Client: The target is an invasion associated locus B family protein from Rhizobium.

Target sequence: MAADTTRVAARPRSLREVHGEWTVFAPLDTESLLHEASCTISQVQLDEETRKRLLVIELRPRKGRVTGSLLLPSGLMREPGVVLQFEESEPGPARQIQTALPNGVLVDLDFDEAMTVLLMSSHRLHVMATADTGEEVNFSIPLSGFSSALARARHHQACSHSIKKDRRFP

Starting nanobody, numbered sequentially along the chain: QVQLQESGGGLVQAGGSLRLSCAASGSIYGASYETWYRQAPGKQREWVATMVNPRRISYASSVEGRFTLSRDNAKNTVYLQMNSLKPEDTAVYYCNLNTMLNDYWGQGTQVTVSS

Here is the predicted structure of the unmutated complex.
Amino acid sequence: MAADTTRVAARPRSLREVHGEWTVFAPLDTESLLHEASCTISQVQLDEETRKRLLVIELRPRKGRVTGSLLLPSGLMREPGVVLQFEESEPGPARQIQTALPNGVLVDLDFDEAMTVLLMSSHRLHVMATADTGEEVNFSIPLSGFSSALARARHHQACSHSIKKDRRFP
Amino acid sequence: QVQLQESGGGLVQAGGSLRLSCAASGSIYGASYETWYRQAPGKQREWVATMVNPRRISYASSVEGRFTLSRDNAKNTVYLQMNSLKPEDTAVYYCNLNTMLNDYWGQGTQVTVSS
């Protein structure tokens, strides 16, 4: 059997970098960029006893803001949802639990420019929810390394965009 | 869609070494982490090791000090280096990749450690 060129194309090059508590993922080769892959920054927290996901946050840079998703454990009340709070700031508005999955609940995130600055300058983001039992449940997302991770992801997003424009040759 | 292919299993004498590989096909963009499990005949599946990132790797007490988990990002492949193997390590080893929304499993690779 002749060497299959699709095998070469099916192994894209990518960047994975740890910045404090955050991991940057960026596609680096032309094939990955053509599939419209976007750069992400993320944090995964596992329960030490159960080895299950405790919290997963994944964000993508957008013009001066970040958007993405937050996965939390099952057993949380869908109403009123979750509340985000930077450290010692006032709690933000409640955010809707978008989807219940077998391994957790999913919350859509959209941080505007002002909130993105808070992410870059704060030490922790608190996530407050209510368990189905009625008890308050708090999660903590350390932000050490968020600013450098975001800068890195933004850099690769800009390079990715430039490569697509050059390929078109306007 | 991601597919996982384990390799590197086989028959080895006690005290020997093997390196298992788990190669992922397809692109994995975003949050993910890798886990190895094993299952001996007649027993429940047992957690072996998890890598959240290169700085956060944990091992089951039964393998700590003998097994080492690592990743080659360029090849999109996770390795489980198994040293000082014991007959009790005989099992089918499964790699598991978790993304935010999905869990992927390989078909498993047999490791047999003879005394």

Consultant: All structures and binding changes here are computed, not observed in experiments.

Client: True or false: Y33R would cost the binder some of its predicted binding.

Consultant: True, a great deal is lost. In CDR1, Y33 rests against the target's V44, L46 and R53, whereas the arginine mutant finds no reliable pose. A positive charge probably suits neither the hydrophobic pair nor the neighbouring arginine.

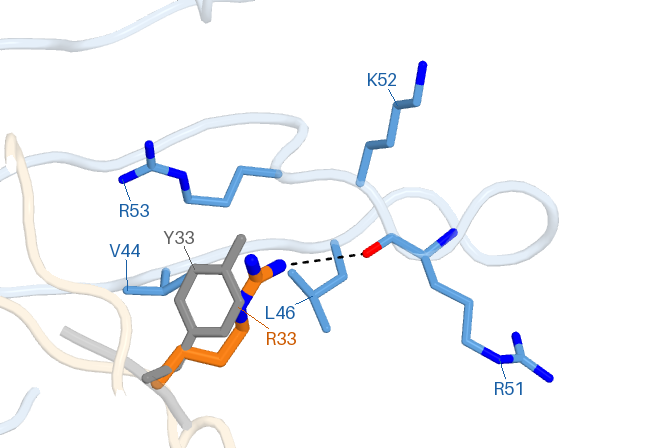
Y33R near target V44, L46 and R53, with the old side chain gray, the new one orange and target residues blue. Dashes in these pictures mark polar contacts in a single prediction; some don't hold up in repeat predictions, and the text doesn't count them.

Client: Does Y29R give better predicted affinity than the incumbent, our best design so far?

Consultant: No, about equal. This CDR1 tyrosine lies against target F25, S32 and A37 and hydrogen-bonds to that serine. Arginine keeps only the F25 contact, so the others seem dispensable.

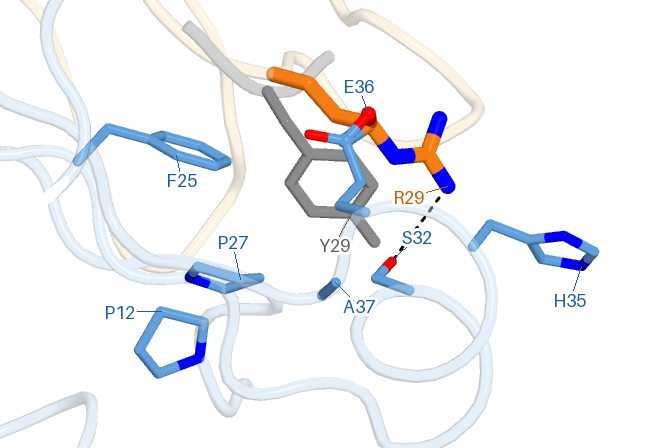
Y29R with target F25, S32 and A37.

Client: Quick check on T50E: predicted gain, loss, or wash?

Consultant: A wash. T50 in CDR2 only grazes target L46. Glutamate leans on that leucine and forms a salt bridge with target R51, but the cost of shedding water from the charges may cancel the benefit.

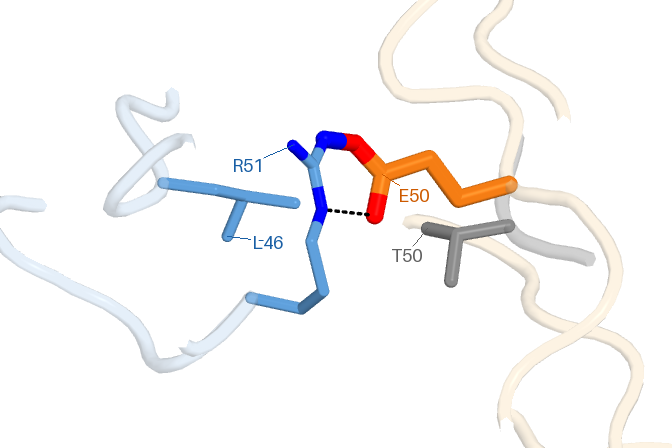
T50E with target L46 and R51.

Client: Briefly: N53G, R55W and M100F together, and binding?

Consultant: They impair it, by prediction. In CDR2, glycine gives up N53's contact with target V18, while tryptophan settles against V18 and G20, which R55 only brushed. In CDR3, phenylalanine keeps most of methionine's contacts, trades target I57 for L106, and adds a backbone hydrogen bond to target R53, as does binder N102. No single change can be blamed.

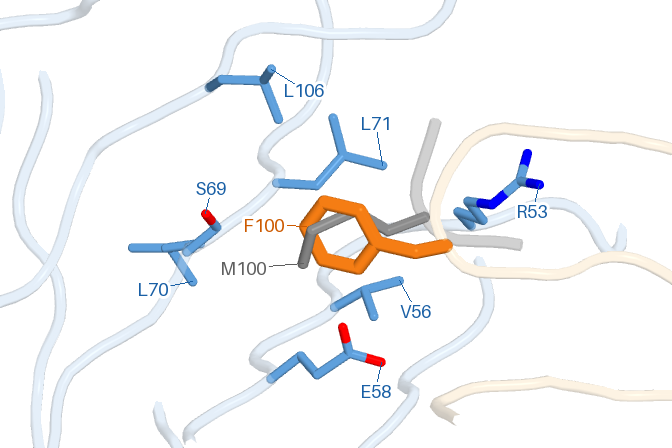
M100F among target R53, V56, E58, S69, L71 and L106.

Client: True or false: A31M, S32G and R56K would weaken modelled binding.

Consultant: True, severely. M31 in CDR1 keeps the backbone bond to target E58 and reaches T23 and S42. But G32 loses serine's hydrogen bond to target R16, and K56 in CDR2 swaps arginine's bond to the target's V44 backbone for a salt bridge with E21. Those lost bonds may outweigh the additions.

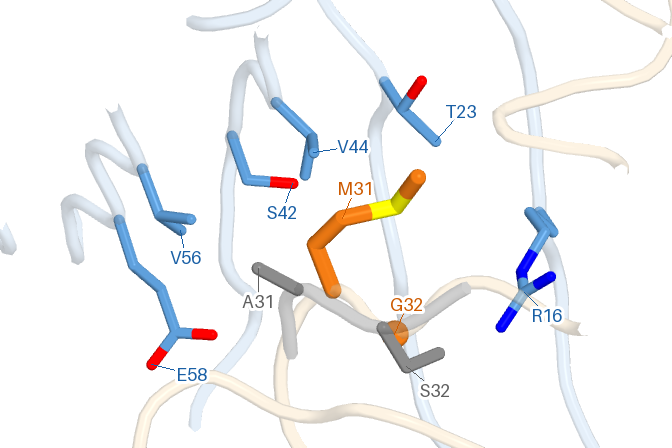
A31M and S32G with target R16, T23, S42 and E58.

Client: Do G30S, M100Y and D103W beat the incumbent's predicted affinity?

Consultant: No, it is far poorer, with no dependable pose. Originally, G30 in CDR1 skims target F25, T40 and E58, M100 nestles among V56, I57, E58, S69 and L71, and D103 in CDR3 pairs with target R53. Added bulk or the missing salt bridge could be responsible.

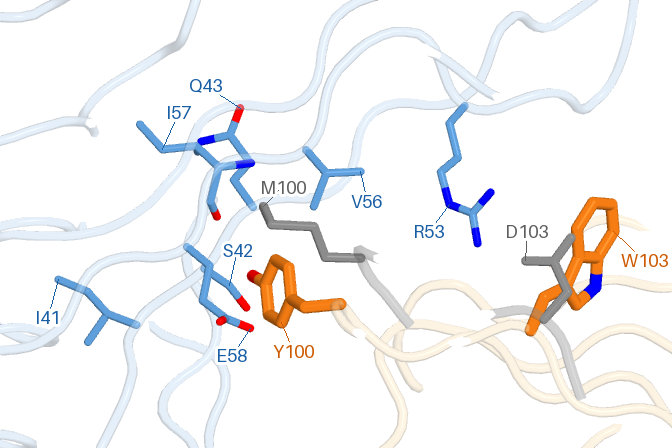
M100Y and D103W overlaid on the earlier pose, near target R53, V56, I57 and E58.

Client: Y33K: gain, loss, or wash in the prediction?

Consultant: A large loss. The binder docks differently, with lysine pairing with target E135 instead of covering V44, L46 and R53. As with arginine, the original patch seems to reject positive charge.

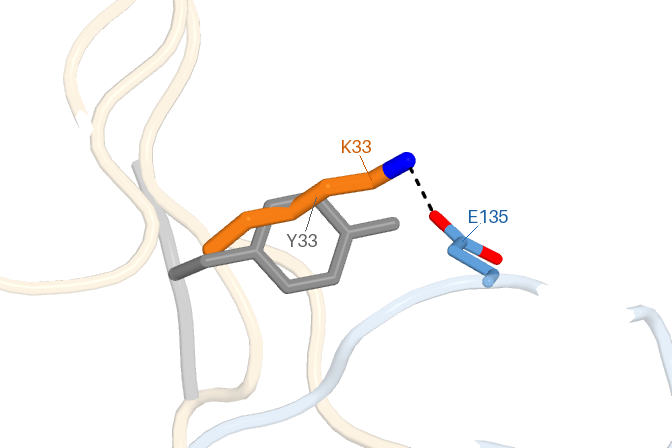
Y33K with target E135, the old binder overlaid on the new pose.

Client: What about G26F and predicted binding?

Consultant: No real effect. This CDR1 glycine has no lasting target contact, and phenylalanine merely brushes target R11, probably burying too little surface to matter.

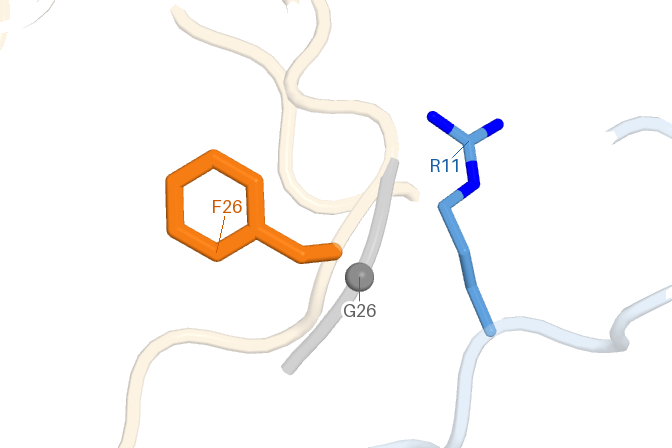
G26F with target R11.

Client: True or false: N53Y would cost the binder some predicted binding.

Consultant: True, and the loss is large. Tyrosine keeps asparagine's contact with target V18 and reaches R16, while the binder's framework R71 stops resting on R16. Binder N102 also gains a backbone bond to target R53. The ring may crowd the area around R16, though the contacts don't readily explain so steep a fall.

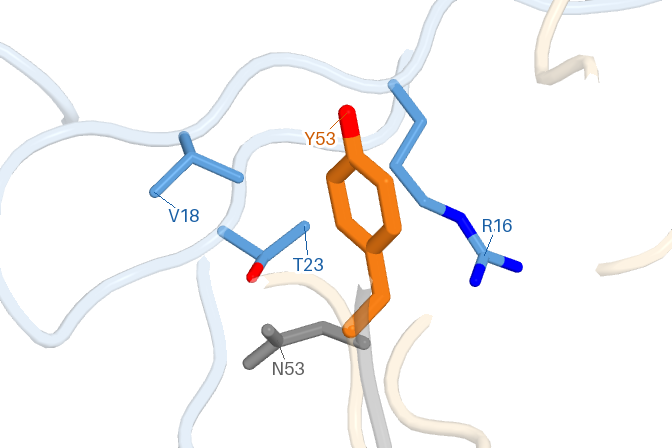
N53Y with target R16, V18 and T23.

Client: Does Y29S offer better computed affinity than the incumbent?

Consultant: Yes, better, and it becomes the incumbent. Serine gives up tyrosine's packing and hydrogen bond, only skimming target F25, T40 and E58. Binder N102 gains the backbone bond to target R53, but weaker mutants have that too. Since long arginine was neutral here, a small residue may let the loop settle more comfortably.

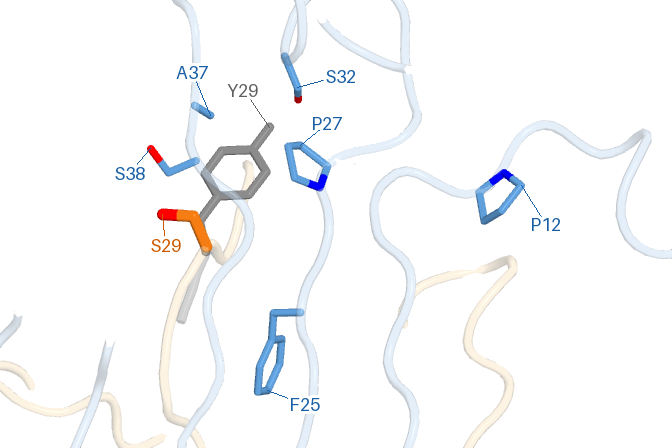
Y29S with target F25, S32 and A37.

Client: Now A31F, N98Q and M100L on top of Y29S: predicted gain, loss, or wash?

Consultant: A gain, and all three carry forward. F31 keeps the backbone bond to target E58 and lays its ring across S42, V44 and V56. In CDR3, where N98 simply touched target R53, the longer Q98 also reaches K52 and hydrogen-bonds to R53's side chain and backbone. L100 keeps only V56 of methionine's contacts but adds a backbone bond to target R53.

Elsewhere, binder G30 bonds to target R16, and Y33 to the backbone of target R51 and R53. Y33 leaves target V44, binder V52 leaves L46, and D103 loses its salt bridge to target R53. Hydrophobic cover and richer hydrogen bonding plausibly help, but the credit can't be divided.

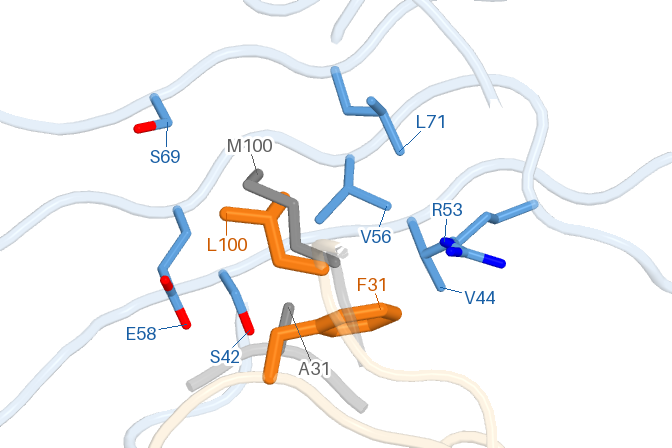
M100L and A31F with target S42, V44, R53, V56 and E58.

Client: Briefly: S29N, F31Y and S32Q, and modelled binding?

Consultant: They impair it badly. N29 bonds to the backbone of target E36, Y31 keeps phenylalanine's contacts and presses on E58, and Q32 retains the R16 bond while leaning on target R16 and F25. Binder E34 even gains a salt bridge to R16. Yet G30's bond to R16 and Y33's bonds to the target backbone vanish, suggesting that the larger side chains unseat CDR1.

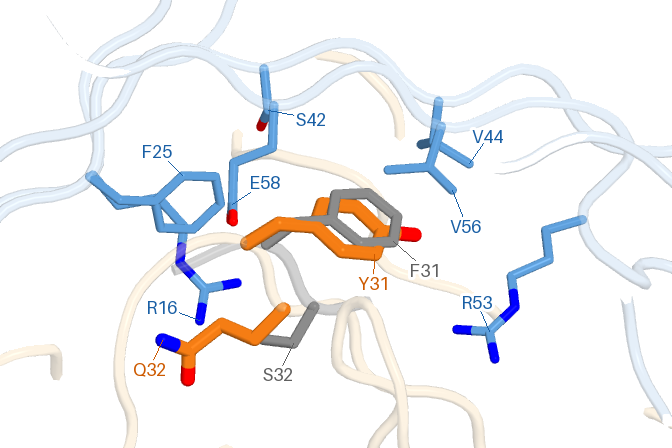
F31Y and S32Q with target R16, F25, V44, V56 and E58.

Client: True or false: G26L, S27N and L100Y would reduce predicted binding.

Consultant: True, sharply, and no trustworthy pose emerges. G26 and S27 in CDR1 hardly engage the target, whereas L100 sits against target V56 and bonds to R53. Both mutants carrying Y100 lack a reliable pose, which makes it the suspect, though it is never tested alone.

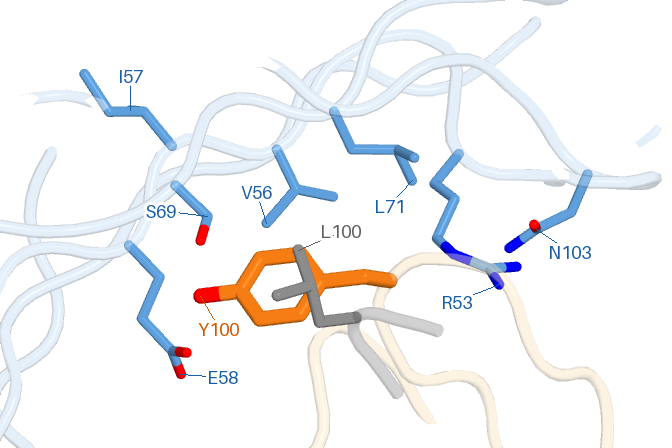
L100Y overlaid on the earlier pose, near target R53, V56, E58 and L71.

Client: Does S32I improve on the incumbent's predicted affinity?

Consultant: No, it is far poorer, with no convincing pose. Serine hydrogen-bonds to target R16, which isoleucine's bulkier, nonpolar side chain cannot do. Along with the glycine and glutamine mutants, this suggests the site needs both small size and a polar group.

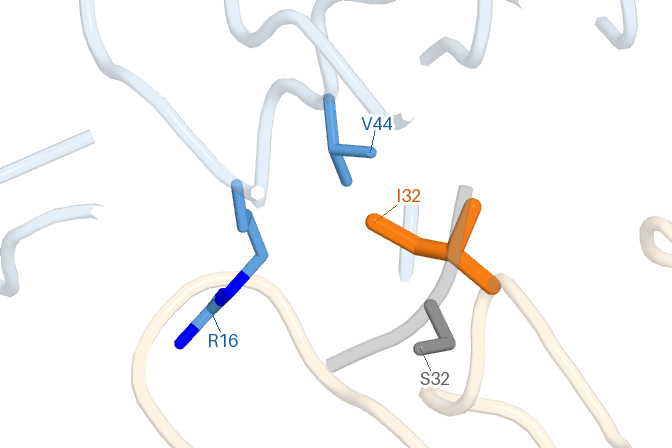
S32I with target R16 and V44.

Client: Quick check on Y33L: predicted gain, loss, or wash?

Consultant: A wash, so tyrosine stays. Leucine keeps the contact with target L46 but loses the packing on R53 and the bonds to the R51 and R53 backbone. With F31 now covering target V44, an uncharged, hydrophobic side chain seems sufficient here.

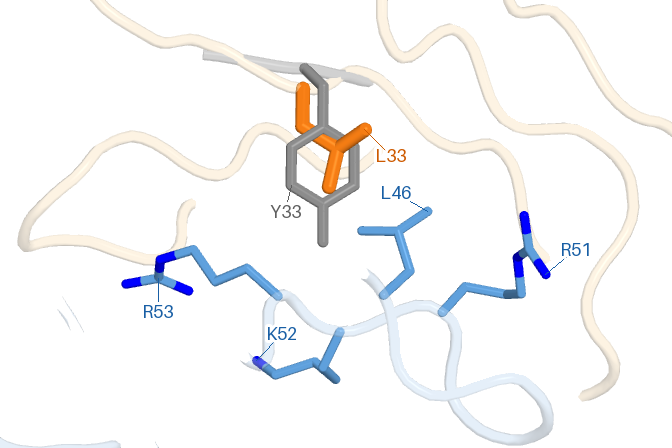
Y33L with target L46, R51 and R53.

Client: Which design comes out best overall?

Consultant: The one carrying Y29S, A31F, N98Q and M100L. Its predicted binding is far better than the start's, and its interface is modelled with confidence.

Final sequence: QVQLQESGGGLVQAGGSLRLSCAASGSISGFSYETWYRQAPGKQREWVATMVNPRRISYASSVEGRFTLSRDNAKNTVYLQMNSLKPEDTAVYYCNLQTLLNDYWGQGTQVTVSS

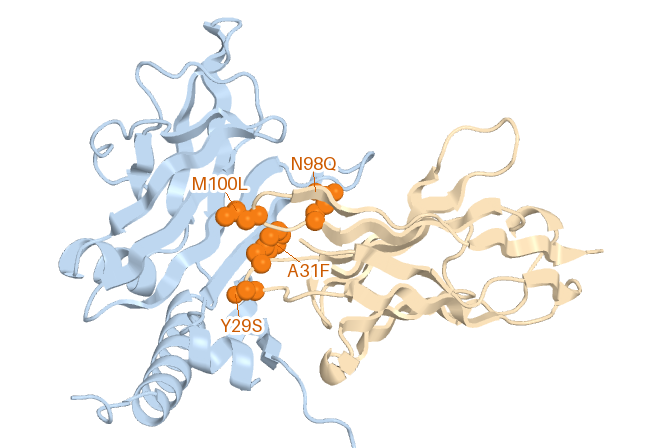
The whole final complex, target pale blue and binder pale orange, with changed side chains as orange spheres.

Client: So what does this target want from a binder?

Consultant: The predictions favor hydrophobic cover over the target's strand residues V44, L46 and V56, supplied by binder F31, Y33 and L100, with leucine tolerated at 33. They favor hydrogen bonds to the target's loop at R51 to R53, especially from Q98 and the CDR3 backbone, while binder D103 pairs with target K52. Binder position 32 does best as a small polar serine facing target R16. Serine also suits binder 29, and asparagine at binder 53 fits against target V18 and T23.

They disfavor positive charge at binder 33, isoleucine at 32, tyrosine at 53 and, less certainly, tyrosine at 100. A ring at binder 26 or a salt bridge from 50 brings no predicted benefit.